Scientist: The target is a rhodanese domain-containing protein, with this sequence: MKKILLPLLSVFSLSVFADFTSLNTEQTQQAIKNGVAIIDIRRPDEFQRYGTIPSAHKLTFFDERGQYNTTEWLKKFRKIVKDKDQPFILVCAHANRTKTVGRFLSNKLGYTNSQELSGGIINGWIDKGLATTKIAAGEGKPWYKLW
The starting minibinder is: QSVFDKLLEKNAMPLLFKDKDGNMSMYVYDDKTKKYEEKVSSSDPAEKEKALKEVFKKAGLSTNSDDFKNFLSMLQ

This is the structural model for those sequences.
Amino acid sequence: MKKILLPLLSVFSLSVFADFTSLNTEQTQQAIKNGVAIIDIRRPDEFQRYGTIPSAHKLTFFDERGQYNTTEWLKKFRKIVKDKDQPFILVCAHANRTKTVGRFLSNKLGYTNSQELSGGIINGWIDKGLATTKIAAGEGKPWYKLW
Amino acid sequence: QSVFDKLLEKNAMPLLFKDKDGNMSMYVYDDKTKKYEEKVSSSDPAEKEKALKEVFKKAGLSTNSDDFKNFLSMLQ
């Protein structure tokens, strides 16, 4: 009889602790193609300066002094993300504001597909040469990057 | 560097949320759990102020500033 030694496979489940997800640029592009809501939480002056990812909803969370109204913001957010299982991707400049807001949405409000663009619109989109409503494809990519 | 930017960089930006009963809670990132955790769920103003002082002090921020007073008033 052949002895079968079953290896103890340590299955590292990628989903075990993922209650908030940082997506890379390619994953974000694919999500947009699939109709996932993109929500830009930056200030209006930031929208004017570099535009937004095309199709992004503009829904400012923090003002210039860091002040906010979570209850009023959520009323508007729920018009875009209509149930707790609906996926969405938050965007800010460098993915600092979106970590705060996105983790709160998942940890305390039970959104099961709370996501952000890694590096935000600057590092994760414009620096990669992707178009915004104000920047043509290729114009935003730093010249010293060989990507 | 603004108080806002420093709070964000240190993962210490408090999120204030009012529930359906009108009680304001404060949520802050916990470095040990790697999640946003409720820091106060009391209607007691002294407990709210104590919790906010701990957040600001941990971030190296003054508790005698206009920024602190503004956050405290939002927590009411």

Colleague: Every structure and binding outcome here is a prediction, and none comes from measurement.

Scientist: The first design is L15S. What does the binder's L15 touch?

Colleague: From the first strand, it rests against the target's F61, F62, Y68, T100 and F104. Serine is predicted to impair binding severely, and no reliable pose emerges. A small polar side chain probably leaves this largely aromatic patch unfilled.

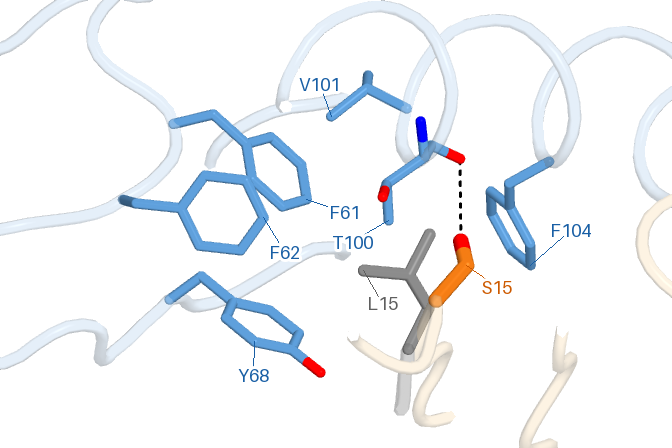
L15S near the target's F61, F62, Y68 and F104, with the old side chain gray, the new one orange and target residues blue. Here and below, any dashes link polar atoms that lie close in one sampled model; some don't hold up in repeat predictions, and the text doesn't count them.

Scientist: What about Y36E, on the binder's third strand?

Colleague: The tyrosine lies against the target's T100 and R103, and its backbone hydrogen-bonds to N107. This design is expected to be a stronger binder and becomes the parent. Glutamate gives up T100 but forms a salt bridge with R103 and still hydrogen-bonds to N107. Its negative charge plausibly suits this basic stretch of target helix.

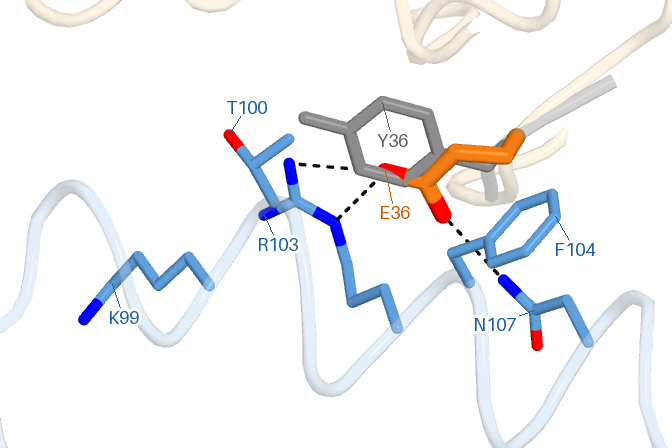
Y36E beside the target's T100, R103 and N107.

Scientist: And if E36F replaces that salt-bridging glutamate with a ring?

Colleague: It scores level with the parent, so E36 stays. Phenylalanine contacts the target's T100, R103 and F104, with a backbone hydrogen bond to N107. Nonpolar contact may make up for the lost charge pair.

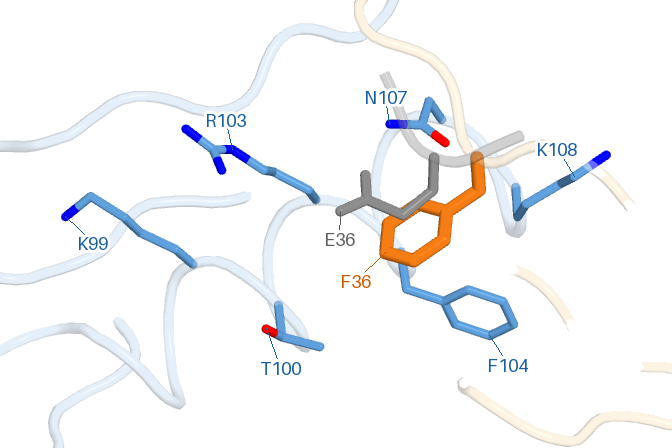
E36F with the target's T100, R103, F104 and N107.

Scientist: How does F4M fare, in the binder's first helix?

Colleague: F4 meets the target's F62, R65, G66 and R97. The substitution is predicted to be harmless, though no gain, and isn't kept. Methionine holds on to F62 and G66 only, which suggests the ring's contacts with the arginines add little.

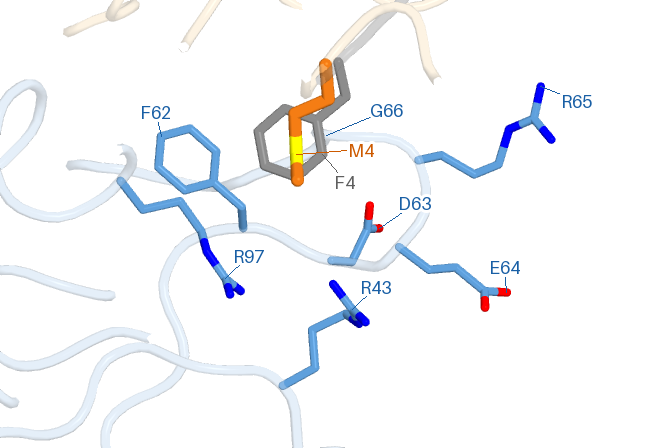
F4M near the target's F62, R65, G66 and R97.

Scientist: What does F17Q do, on the first strand?

Colleague: The binder's F17 reaches the target's T70, L74, F104 and L109. Glutamine is expected neither to help nor to hurt, so the parent stands. It retains only F104, while the binder's E36 trades its salt bridge for contact with the target's N107 and K108. Apparently an aromatic ring isn't required here.

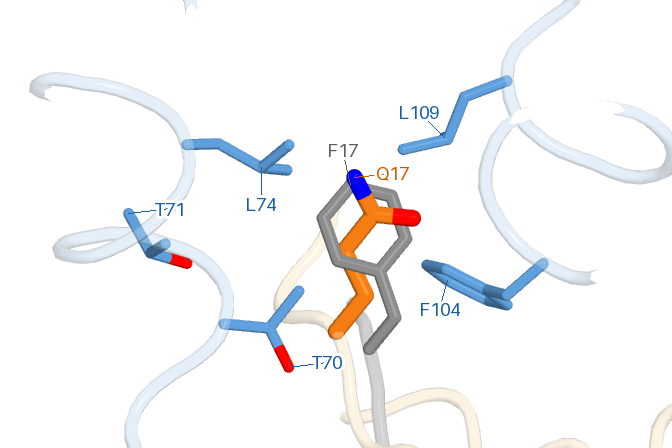
F17Q with the target's T70, L74, F104 and L109.

Scientist: Next is P14Y, in the loop just before that strand.

Colleague: The backbone of the binder's P14 hydrogen-bonds to the target's Y68. With tyrosine, the design is expected to be a far weaker binder, and its placement is uncertain. Proline's rigidity may shape the loop for that bond, though there is no trustworthy pose to check this against.

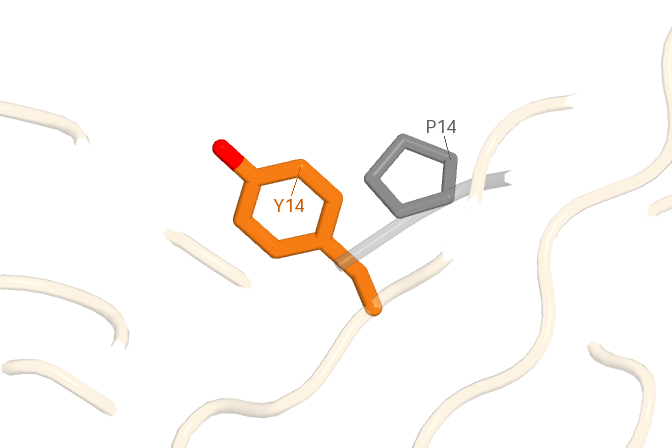
P14Y, with no target residue close enough to be drawn.

Scientist: And Y27E, on the binder's second strand?

Colleague: Y27 leans on the target's F104 and K108. The substitution is predicted to be very harmful. Glutamate still touches both, and it and the binder's E38 each form a salt bridge with K108, but the binder's F17 loses the target's L74 and L109. Exposed charge pairs are probably a poor exchange for a broad ring covering F104.

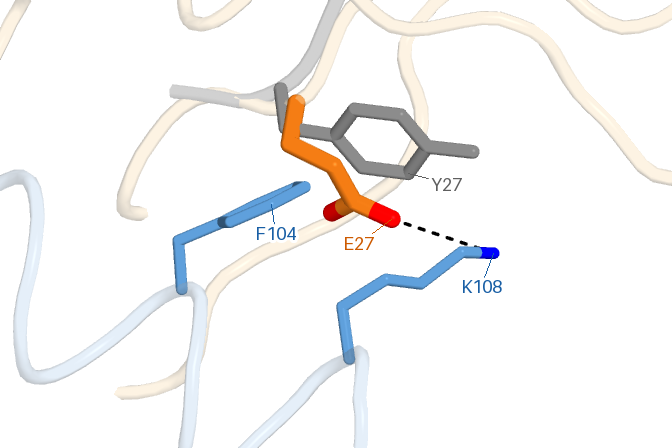
Y27E beside the target's F104 and K108.

Scientist: What happens with Y29Q, further along that strand?

Colleague: The tyrosine sits against the target's R103. This design scores below the parent. Glutamine still reaches R103, but the pose shifts: the binder's F17 leaves the target's L74 and L109, and its K35 leaves N107. A flat ring against the arginine may steady the binder better than a flexible amide.

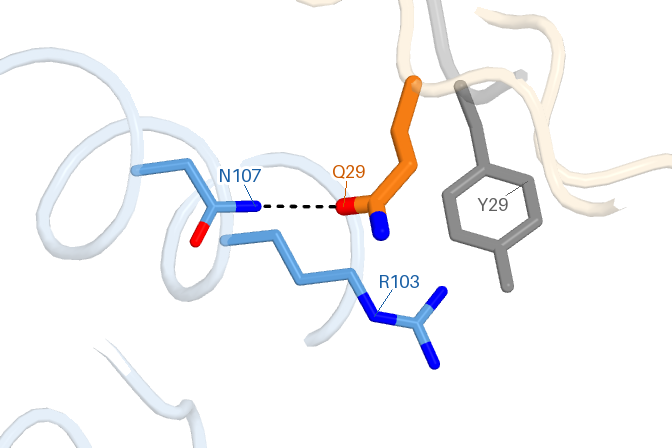
Y29Q with the target's R103 and N107.

Scientist: How about K35V, on the third strand?

Colleague: The binder's K35 lies along the target's N107. Valine is expected to hurt. It only grazes N107, and the binder's F17 again slips off the target's L74 and L109. A short, branched, nonpolar side chain may be a poor fit for this polar spot.

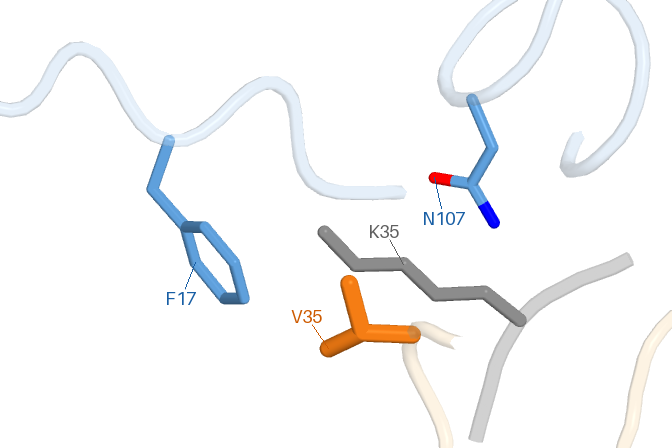
K35V near the target's N107 and the target's own F17.

Scientist: Then comes F17L, replacing the binder ring that touches the target's T70, L74, F104 and L109.

Colleague: That is predicted to improve binding, and it joins E36 in the new parent. Leucine contacts the target's T70 and F104. Elsewhere, the binder's L15 gains the target's F62, its F71 gains G66, and its E36 gains K108 while losing the R103 salt bridge. A more compact hydrophobic residue may let the surfaces settle together, and that bridge looks dispensable.

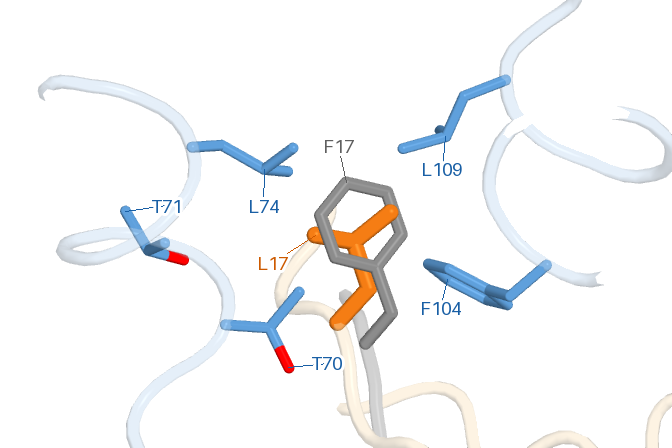
F17L with the target's T70, L74, F104 and L109.

Scientist: What of K35F, where the binder's lysine meets the target's N107?

Colleague: It scores far below the parent. The ring does touch N107, but the binder's F4 loses the target's R65, its M13 loses G66, and its E36 loses R103. Like valine, it is nonpolar, and its bulk may also nudge the binder out of position.

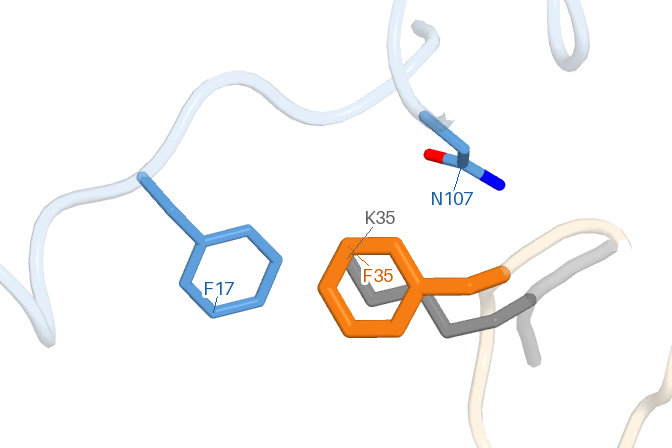
K35F beside the target's N107 and F17.

Scientist: And M13F, in the binder's loop?

Colleague: M13 nestles against the target's F62, G66, Y68 and T100. Phenylalanine is predicted to impair binding greatly. It keeps all but G66, yet the binder's L15 loses the target's F62, its F4 loses R65, and its F71 loses G66. The stiff ring probably can't adapt to this space as methionine does, and the return of the binder's E36 salt bridge doesn't compensate.

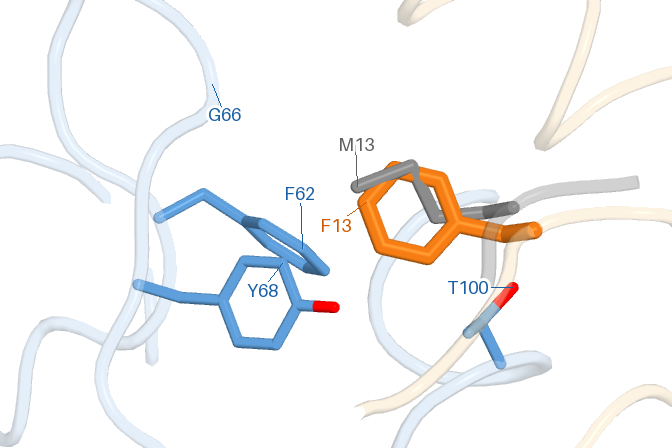
M13F among the target's F62, G66, Y68 and T100.

Scientist: How does L15A compare with the parent?

Colleague: The binder's L15 still contacts the target's F61, F62, Y68, T100 and F104. The alanine design is expected to be a much weaker binder, with no dependable pose. Since alanine is nonpolar and fares like serine, lost bulk is the likely problem in both.

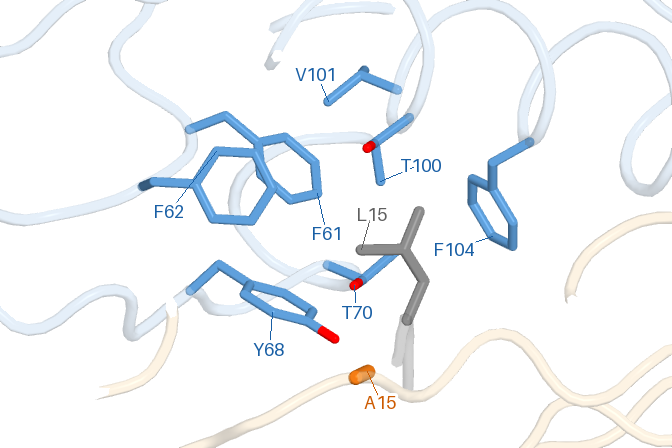
L15A facing the target's F61, F62, Y68, T100 and F104.

Scientist: What about L17Y, where the binder's leucine touches the target's T70 and F104?

Colleague: It is expected to hurt badly. Tyrosine keeps those contacts and adds the target's K108, but the binder's E36 loses F104 and K108, and its M13 loses G66. Leucine also outscores phenylalanine here, so a large ring may crowd the site.

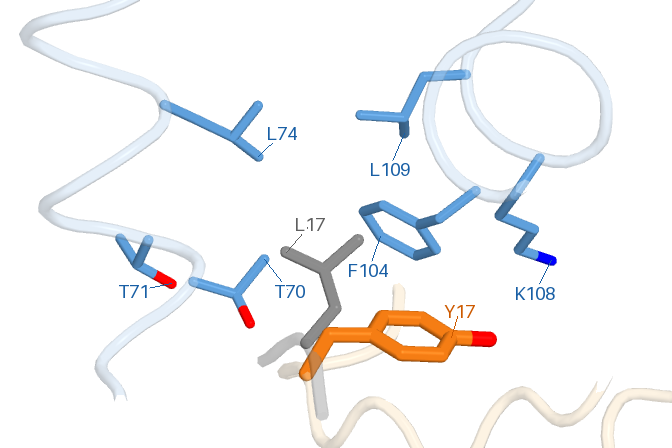
L17Y near the target's T70, F104 and K108.

Scientist: And N70V, in the binder's third helix?

Colleague: N70 has a backbone hydrogen bond with the target's Q67. The substitution is predicted to leave binding about the same and isn't carried forward. Valine rests against Q67 instead, and the binder's E36 regains its salt bridge to the target's R103. This peripheral position seems to accept either chemistry.

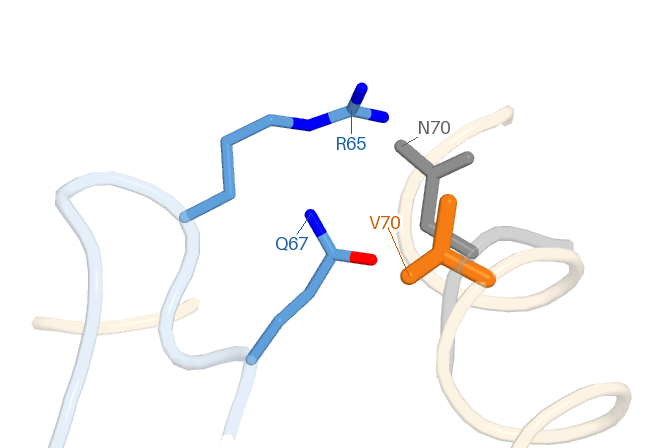
N70V with the target's R65 and Q67.

Scientist: K35E reverses the charge of the binder's lysine next to the target's N107. How does that go?

Colleague: It scores about even with the parent, so lysine remains. Glutamate merely brushes the target's N107 and K108. Taken with valine and phenylalanine, this suggests that a flexible polar side chain matters more than the sign of its charge or close contact.

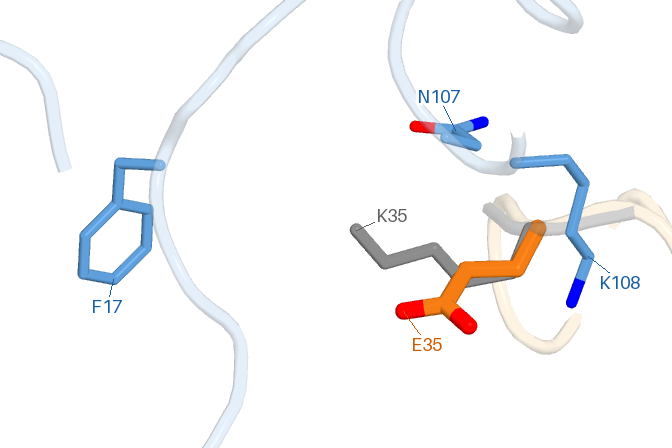
K35E near the target's N107, K108 and F17.

Scientist: What does L15M do, where the binder's leucine meets the target's F61, F62, Y68, T100 and F104?

Colleague: It is predicted to be helpful and is kept. Methionine contacts just F61, T100 and F104. The binder's L8 gains the target's T100 and its D67 forms a salt bridge with R65, while its M13 loses G66 and Y68. Methionine preserves the bulk that serine and alanine lack, and its flexibility may allow a better fit, though the contacts alone don't explain the gain.

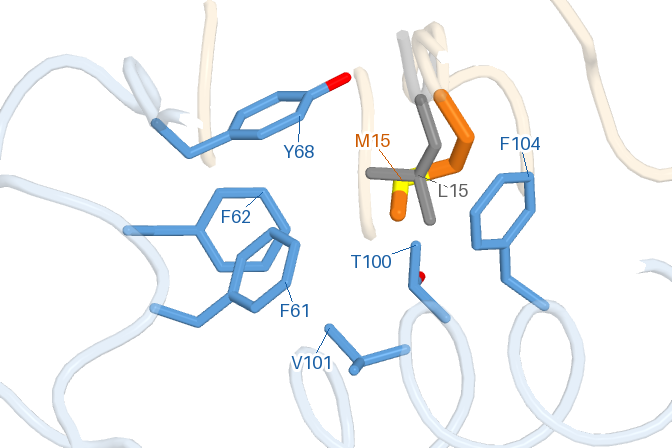
L15M among the target's F61, F62, Y68, T100 and F104.

Scientist: Which design is best overall?

Colleague: That one, combining Y36E, F17L and L15M. It is expected to be a far stronger binder than the starting design, and its interface is predicted with confidence.
Its sequence is: QSVFDKLLEKNAMPMLLKDKDGNMSMYVYDDKTKKEEEKVSSSDPAEKEKALKEVFKKAGLSTNSDDFKNFLSMLQ

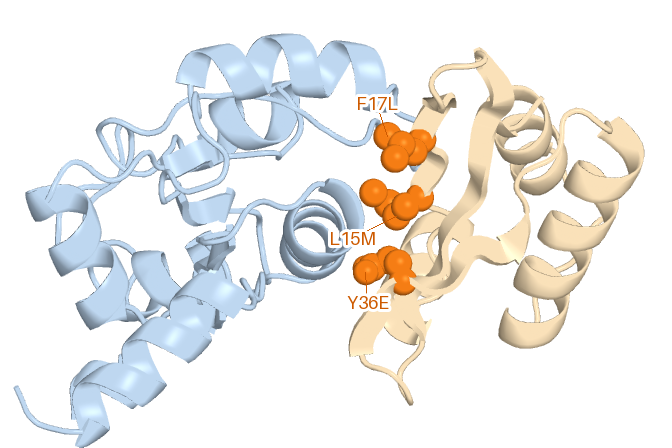
The whole final complex, with the target pale blue, the binder pale orange and the side chains that differ from the start as orange spheres.

Scientist: So what does this target want from a binder?

Colleague: The predictions favor well-fitted hydrophobic side chains over the target's F61, F62, T100 and F104. Binder position 15 needs bulk, with methionine ahead of leucine. Position 13 prefers methionine to phenylalanine, and position 17 prefers leucine to a ring. They also favor keeping the binder's P14, which along with L16 makes backbone hydrogen bonds to the target's Y68.

Along the target's helix, they favor tyrosine at binder position 27 against F104 and K108, and at 29 against R103. Near the target's N107, binder position 35 suits lysine or glutamate, and 36 suits glutamate or phenylalanine. Binder positions 4 and 70 tolerate the substitutions tried.

The changes to avoid in the binder are small residues at 15, aromatic rings at 13, 14 or 17, nonpolar residues at 35, and smaller polar replacements for Y27 or Y29. A new salt bridge alone is no assurance of better predicted binding.